# An antibody Fv against a MoaD-related domain

The target was a molybdopterin cofactor biosynthesis MoaD-related C-terminal domain-containing protein from unclassified Chloroflexota, and the sequence may cover only one of its domains.

Target sequence: MFQHIYELRSMPLWLLQIYLEEVNGILQENGWYIGPGWRAKIEKMNDFHIGSLSVGQVRLEWWGDEVANKEILPKLEQKMIRAGG

Starting antibody Fv: VH: DVQLQESGPSLVKPSQTLSLTCSVTGDSISNSHWSWIRKFPGNRLEYMGYVTSRGNTLYNPSLKSRISITRDTSKNQYYLDLNSVTTEDTATYYCANGGLEYWGQGTLVTVSA VL: DIVLTQSPATLSVTPGNSVSLSCRASQSVHNNLHWYQQKSHESPRLLIKFASQLESGIPSRFSGSGSGTDFTLSINSVETEDFGMYFCQQSESPLFTFGGGTKLEIK

The two are predicted to dock like this:
């Protein structure tokens, strides 16, 4: 499995959960989302600061096989970009 | 392009169930989450809730015992049921995608005896 | 619930002048604040997303600023087609809320 780490600004945790469901992820008791050939974990981070501005930040840890990273991860990435974050 | 269109009755009697359909074209409803919003007389907007691609829902707590949002992926439609309506439920009802980027045209539902 | 308070409730302006509309949140929404226009008998139209990002197809005379709790929609050189209602909406919480609106009308 190959790891990808995302630090997403302006992305609320609740929305990233919905996006993982939209790519057929199922939340497990241990806090991981599991899908075909992939797993992911999300967590809220401390706010990111640019001068006086404070921007929310979440971390996505993704592990996928070659098929998932080629066929599924780009769909998730598109959702994260279109939502602004 | 995603397009949404509301349909259903324009007049509902008090105590009945308000039932609306949103027909979606340009994408499969199984790929996204979907919303219902209403606008009361006097221009107040209220978010009613959503249904996810997996069928999970979030409802506005003010409506939680009366509202149901469901979907039929084979028809590419999702639905609003609002039980036990009163005249205070008179509003224009909109369907929209999850991010409220694309909206239907809206349908006025009047609750009156 | 996150309460959004818009001011003023009504704003009268002569076309060609510039205006600013305020939206204040009861708690931080970071930049998860969006602006909509709604004209009579139309659906809401997204203008600005994430506080400051202009939506595709929206004229450049519209702009947004702010973060946290204090947000502004600005219209430079108002045109006659700009009259109508303006709403802010937050997506910080999955229970979206809207401001009470500002009516922009001809002076």
């Amino acid at each position: 499995m190959f790891q990808h780490i995302y630090e997403l600004r302006s992305m609320p945790l609740w929305l990233l959960q919905i996006y993982l469901e939209e790519v057929n992820g199922i939340l497990q008791e241990n806090g991981w989302y599991i899908g075909p050939g992939w797993r992911a974990k999300i967590e809220k981070m401390n706010d990111f600061h640019i001068g006086s501005l404070s921007v929310g930040q979440v971390r996505l840890e993704w592990w996928g096989d070659e098929v998932a990273n080629k066929e599924i991860l780009p769909k998730l990435e598109q959702k994260m970009i279109r939502a602004g974050g | 392009d995603v397009q949404l269109q509301e349909s259903g009755p324009s007049l509902v009697k008090p105590s009945q169930t308000l039932s609306l359909t949103c027909s979606v074209t340009g994408d499969s409803i199984s790929n996204s989450h979907w919303s219902w919003i209403r606008k009361f007389p006097g221009n107040r907007l209220e978010y009613m809730g959503y249904v996810t691609s997996r069928g999970n829902t979030l409802y506005n707590p003010s409506l939680k015992s009366r509202i149901s949002i469901t979907r039929d992926t084979s028809k590419n439609q999702y639905y609003l049921d609002l039980n036990s309506v009163t005249t205070e439920d008179t509003a224009t009802y909109y369907c929209a995608n999850g991010g409220l980027e694309y909206w239907g045209q809206g349908t006025l539902v009047t609750v009156s005896a | 619930d996150i309460v959004l308070t818009q001011s003023p409730a009504t704003l009268s302006v002569t076309p060609g002048n510039s205006v600013s509309l305020s939206c204040r949140a009861s708690q931080s929404v970071h930049n998860n604040l969006h602006w909509y226009q709604q004209k009579s008998h139309e659906s809401p139209r997204l203008l600005i997303k994430f506080a400051s990002q202009l939506e595709s197809g929206i004229p450049s005379r519209f702009s947004g600023s702010g973060s946290g709790t204090d947000f502004t929609l600005s219209i430079n050189s108002v045109e006659t087609e700009d009259f109508g209602m303006y709403f802010c909406q937050q997506s910080e919480s999955p229970l979206f809320t809207f401001g009470g609106g500002t009516k922009l009308e001809i002076k």

The site centred on a target helix carrying Trp14, Ile18, Glu21 and Glu22. Around it lay the loop residues Ser10, Pro12 and Asp47, a strand containing Val55, and a second helix bearing Lys79 and Ala83. The heavy chain mainly faced Ile18 and the glutamates, while the light chain reached from Trp14 to the loops and Ala83.

Antibody residues are marked heavy or light, and all others belong to the target. Numbering runs sequentially along each chain and follows no antibody scheme. All structures and changes in binding described here were computed, and none was measured.

## 1. Heavy Leu58→Phe

With heavy Leu58→Phe, in CDR-H2, predicted affinity fell below that of the starting design. Neither side chain made steady contact with the target. New contacts appeared elsewhere, from heavy His33 to the Gly85 backbone, light Asn31 to Ser10 and light His34 to Gly84, but they did not explain the decline. Leucine was retained.

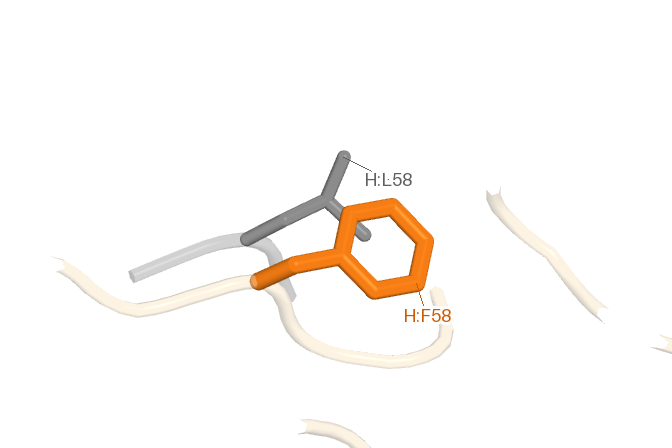
Heavy Leu58→Phe, with the old side chain gray and the new one orange; target residues, blue in these close-ups, lie too far away to be drawn here. These views use one predicted model apiece and draw its polar contacts as dashes; some don't hold up in repeat predictions, and the text doesn't count them.

## 2. Heavy Arg54→Trp

The candidate carrying heavy Arg54→Trp was predicted to bind far more weakly. Arginine had lain against Glu21 and Ile26 from CDR-H2, whereas the tryptophan variant could not be placed reliably on the target. A broad, rigid ring may have been hard to fit where a flexible chain had rested beside an acidic residue.

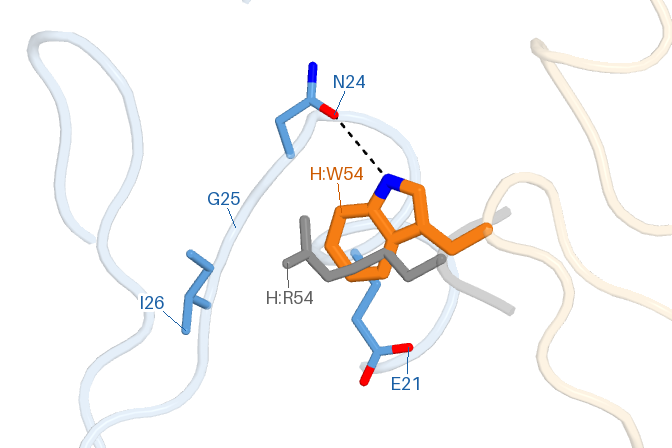
Heavy Arg54→Trp beside target Glu21, Asn24, Gly25 and Ile26.

## 3. Heavy Arg54→Glu

Heavy Arg54→Glu came out far behind in the prediction. The arginine's contacts with Glu21 and Ile26 gave way to an uncertain model of the complex. The change put a negative charge near Glu21 and Glu22, making repulsion a plausible cause. The starting design remained the best so far.

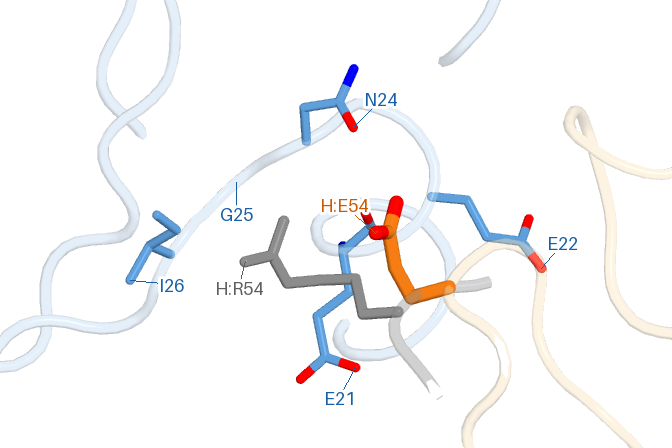
Heavy Arg54→Glu with target Glu21, Glu22, Asn24, Gly25 and Ile26.

## 4. Light Ser93→Glu

Predicted affinity was lower after light Ser93→Glu, in CDR-L3. Both serine and glutamate only grazed Trp14, so the contacts offered no clear explanation. An added negative charge next to light Glu92 may have been unfavorable. Serine was kept.

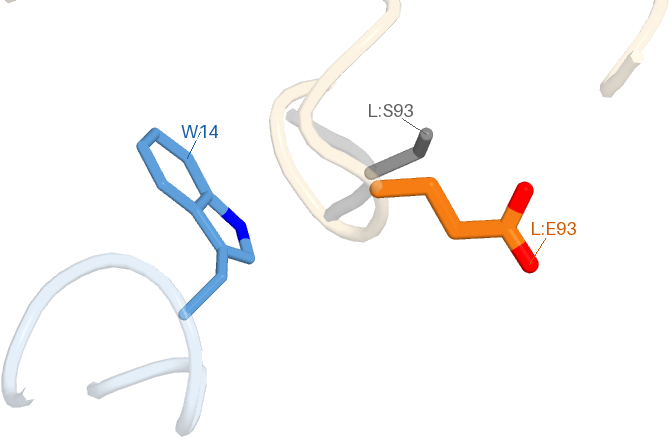
Light Ser93→Glu near target Trp14.

## 5. Light Pro94→Asp

Light Pro94→Asp was far inferior by the score. Proline had rested against Trp14, and with aspartate no dependable binding arrangement emerged. A proline ring offers a nonpolar surface well suited to an aromatic partner and also restrains the loop backbone. Aspartate probably forfeited both advantages, and the change was discarded.

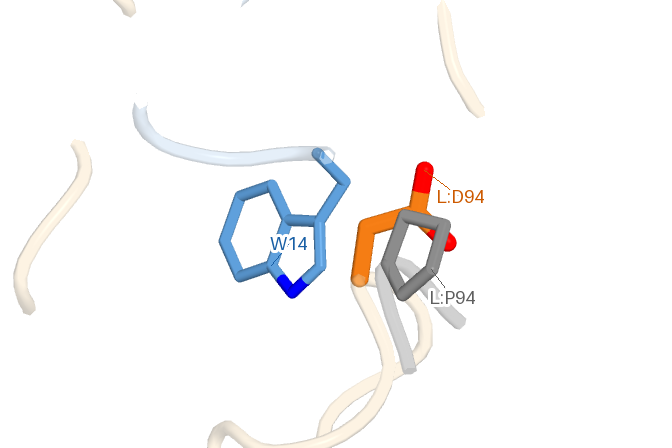
Light Pro94→Asp next to target Trp14.

## 6. Light Asn32→Asp

When light Asn32→Asp was made in CDR-L1, predicted affinity fell sharply. Asparagine had only brushed Ser10 and Pro12, yet the aspartate variant had no convincing position on the target. Since the two side chains are nearly the same shape, charge was the likely cause. A carboxylate is costly to shield from water, and Pro12 could offer it little in return.

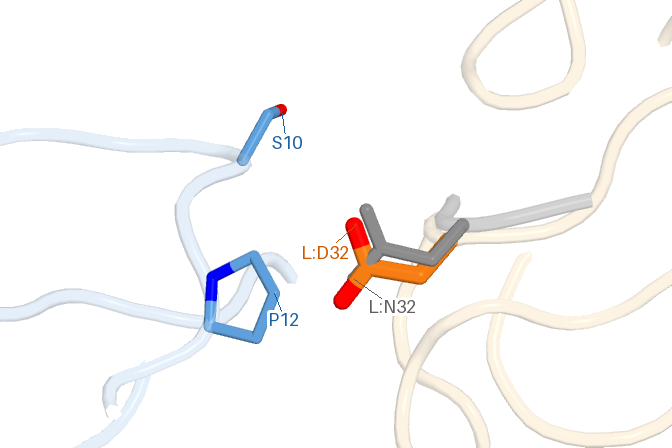
Light Asn32→Asp facing target Ser10 and Pro12.

## 7. Light Asn32→Leu

With light Asn32→Leu, predicted affinity rose. Where asparagine had made only glancing contact, leucine packed against both Ser10 and Pro12. Heavy Arg54 also gained a hydrogen bond to Asn24. Taken with the aspartate result, this suggested that the patch around Pro12 preferred a nonpolar partner. The candidate became the best design so far, and light Leu32 was carried forward.

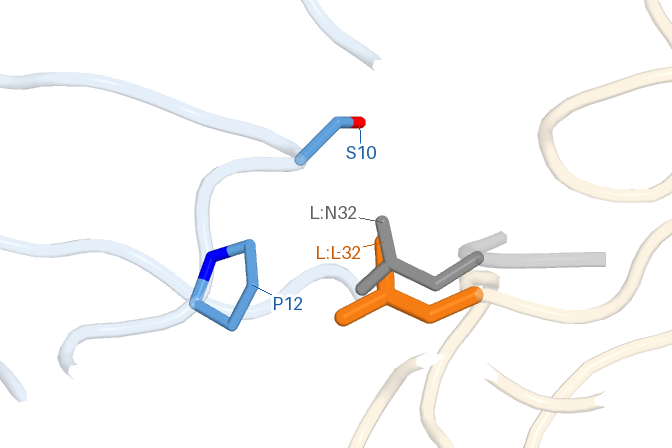
Light Asn32→Leu facing target Ser10 and Pro12.

## 8. Light Glu92→Met

Light Glu92→Met, in CDR-L3, left predicted affinity far lower than in the best design so far. Glutamate had formed a hydrogen bond to Trp14 through its own backbone, and the methionine variant could not be docked with confidence. Methionine has the same backbone groups, so that bond alone did not explain the loss. The glutamate side chain, which was retained, may have helped to position the loop.

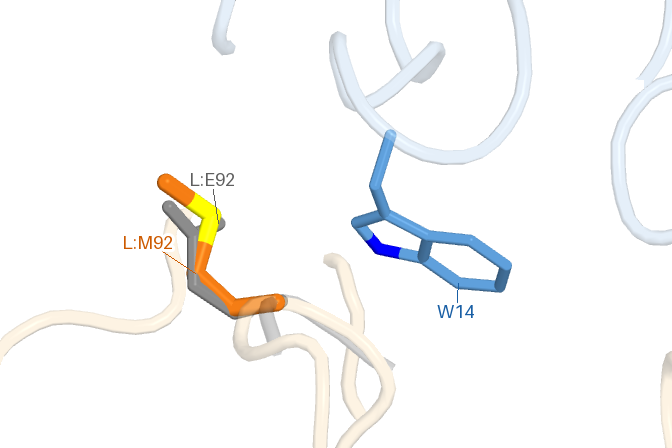
Light Glu92→Met near target Trp14, with the variant laid onto the earlier design's pose.

## 9. Heavy Arg54→Ser

The heavy Arg54→Ser candidate was predicted to bind more tightly. Arginine had been lying against Glu21 and hydrogen bonding to Asn24. Serine gave up the Asn24 bond but stayed against Glu21 and formed a hydrogen bond with it, while heavy Thr52 came into contact with the same glutamate.

Positive charge was thus dispensable here. A small hydrogen-bond donor probably let the loop settle close to Glu21, which neither bulky tryptophan nor acidic glutamate would have encouraged. Heavy Ser54 joined light Leu32 in the best design so far.

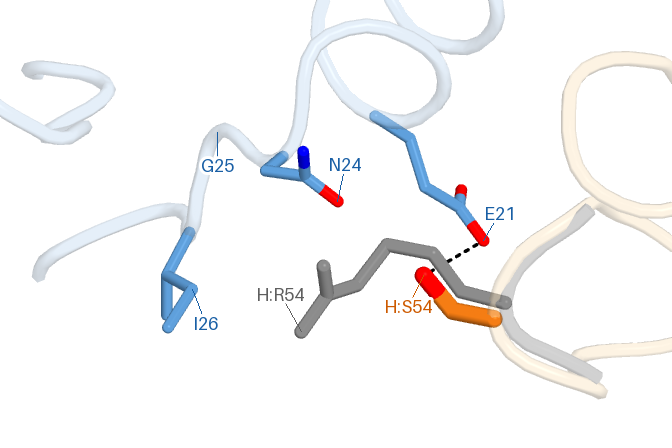
Heavy Arg54→Ser beside target Glu21, Asn24, Gly25 and Ile26.

## 10. Heavy Tyr50→Ile

Predicted affinity dropped steeply with heavy Tyr50→Ile, in CDR-H2. Tyrosine had packed against Ile18, whereas isoleucine left the placement of the antibody in doubt. Hydrophobic character alone was apparently insufficient, perhaps because the shorter, branched side chain lacked the reach and flat face of the ring. Tyrosine stayed.

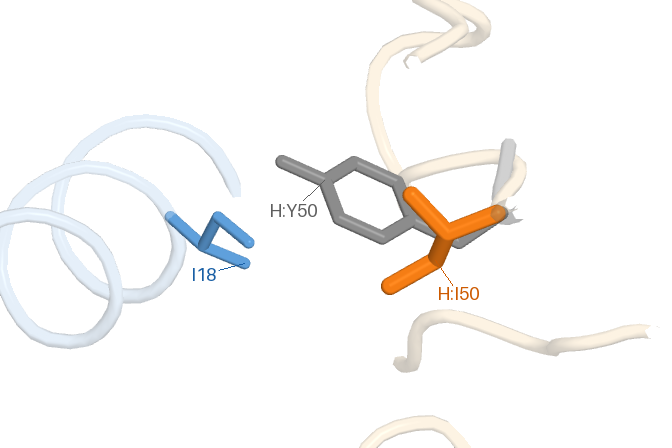
Heavy Tyr50→Ile near target Ile18.

## 11. Heavy His33→Trp

Heavy His33→Trp, in CDR-H1, came out ahead in the prediction. Histidine had touched Ile18 and bonded to Glu22 through both its side chain and its backbone. Tryptophan kept the Ile18 contact and the backbone bond, and extended the packing to Trp14 and Leu15.

The side-chain bond to Glu22 was lost, as was a hydrogen bond from the light Ser91 backbone to Trp14. Fuller coverage of the helix's hydrophobic face seemed to outweigh both. The best design so far now carried heavy Trp33 as well.

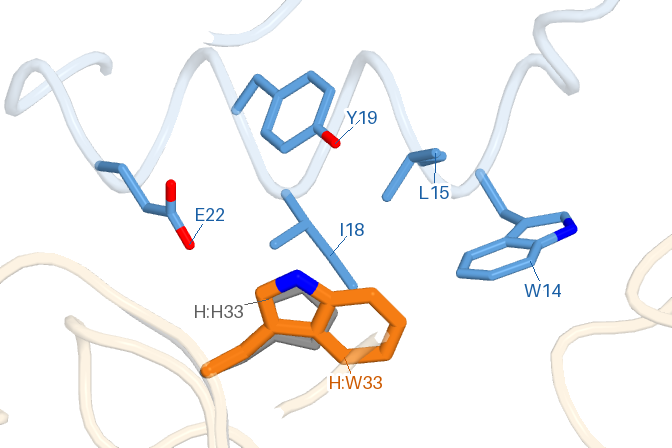
Heavy His33→Trp with target Trp14, Leu15, Ile18, Tyr19 and Glu22.

## 12. Light Phe96→Leu

Light Phe96→Leu, in CDR-L3, left predicted affinity essentially unchanged. Leucine lay against Trp14 as phenylalanine had, and the light Ser91 backbone regained its hydrogen bond to that residue. An aliphatic side chain could apparently stand in for the ring here, but it offered no advantage and was not adopted.

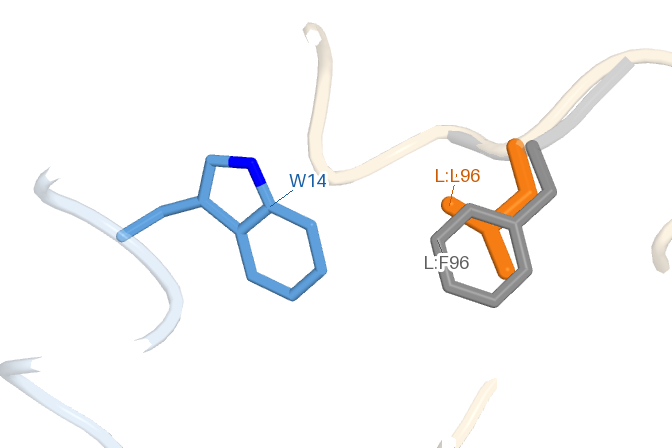
Light Phe96→Leu next to target Trp14.

## 13. Light Ser93→Asn

The light Ser93→Asn candidate was about level with the best design so far by the score. Like serine, asparagine made only marginal contact with Trp14. The light Ser91 backbone bond to Trp14 returned, again without evident benefit. The position seemed to accept a neutral polar replacement more readily than the longer, charged glutamate. Serine was left in place.

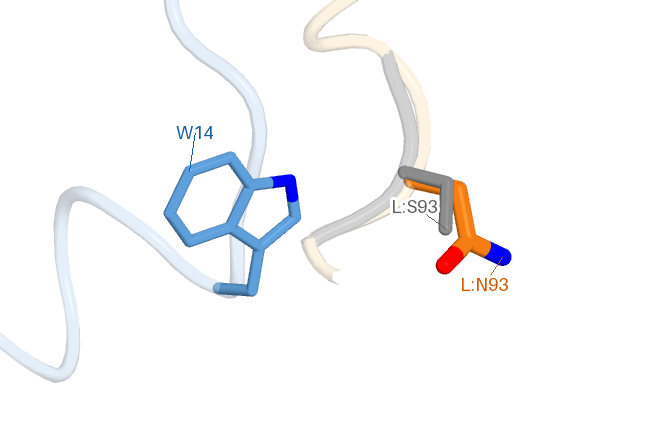
Light Ser93→Asn near target Trp14.

## 14. Heavy Tyr50→Ala

With heavy Tyr50→Ala, the antibody was predicted to bind much more weakly. Tyrosine had reached Ile18, but alanine made no lasting contact with the target, and heavy Thr52 lost its hold on Ile18 too. Together with the isoleucine result, this suggested that the ring both covered Ile18 and supported the neighbouring packing. The change was dropped.

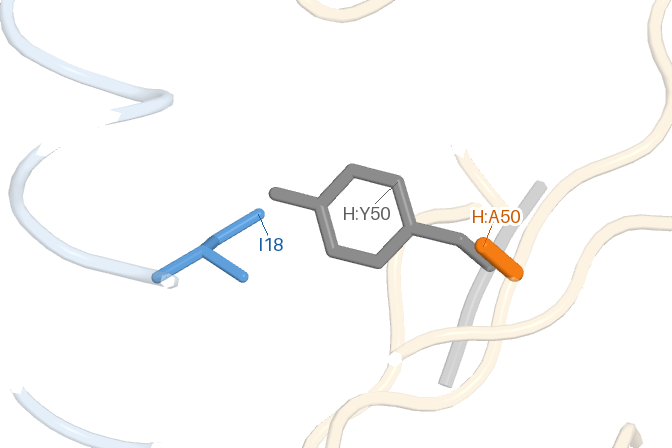
Heavy Tyr50→Ala near target Ile18.

## 15. Light Phe50→Tyr

Predicted affinity held roughly steady after light Phe50→Tyr, in CDR-L2. Phenylalanine had packed against Ser10, Ala83 and Gly84. Tyrosine kept the first two contacts, lost the third and added a hydrogen bond to the Ala83 backbone. The new bond may merely have offset the lost packing and the cost of drawing a hydroxyl out of water. Phenylalanine was retained.

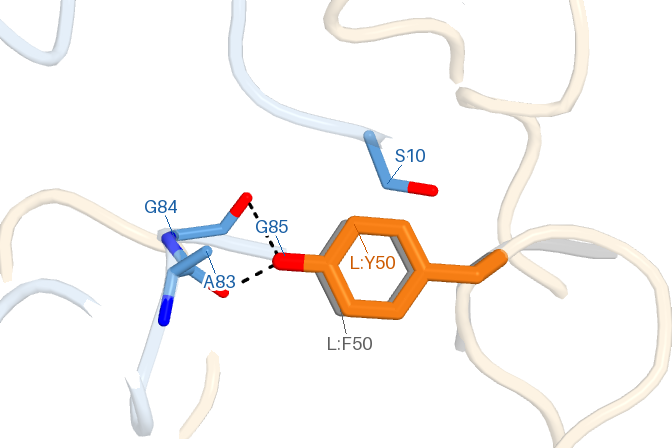
Light Phe50→Tyr with target Ser10, Ala83, Gly84 and Gly85.

## What the target wanted from a binder

The best design overall was candidate 11, combining light Asn32→Leu, heavy Arg54→Ser and heavy His33→Trp. Its interface was modelled with confidence, and its predicted affinity was far higher than that of the starting design.

Final antibody Fv: VH: DVQLQESGPSLVKPSQTLSLTCSVTGDSISNSWWSWIRKFPGNRLEYMGYVTSSGNTLYNPSLKSRISITRDTSKNQYYLDLNSVTTEDTATYYCANGGLEYWGQGTLVTVSA VL: DIVLTQSPATLSVTPGNSVSLSCRASQSVHNLLHWYQQKSHESPRLLIKFASQLESGIPSRFSGSGSGTDFTLSINSVETEDFGMYFCQQSESPLFTFGGGTKLEIK

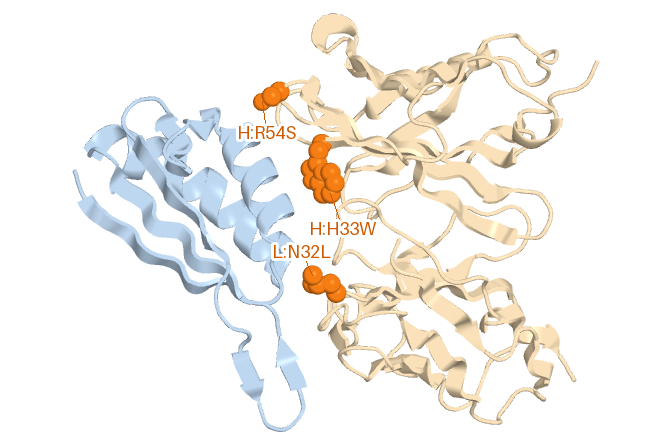
The whole final complex, with the target pale blue, the antibody pale orange and the side chains that differ from the start shown as orange spheres.

The predictions favored broad nonpolar cover over the target's Trp14, Leu15 and Ile18. Tryptophan at heavy 33 spanned all three, tyrosine at heavy 50 met Ile18, and proline at light 94 met Trp14. Light 96 accepted either phenylalanine or leucine. Around Ser10 and Pro12, leucine was preferred at light 32, and either phenylalanine or tyrosine served at light 50, beside Ala83.

At the target's Glu21 the predictions favored small, neutral hydrogen-bond donors, with heavy Ser54, Thr52 and Asn56 all bonding to it in the final model. Light Glu92, whose backbone bonded to Trp14, was best left alone. Other hydrogen bonds, including light His30 to Asp47 and heavy Asn31 to Lys79, persisted but were never tested.

The changes to avoid, by these predictions, were acidic side chains at heavy 54 or light 32, 93 and 94, tryptophan at heavy 54, smaller aliphatic residues at heavy 50, methionine at light 92 and phenylalanine at heavy 58. Extra hydrogen bonds did not reliably raise predicted affinity, and each gain came from suiting a side chain's size and polarity to the patch it faced.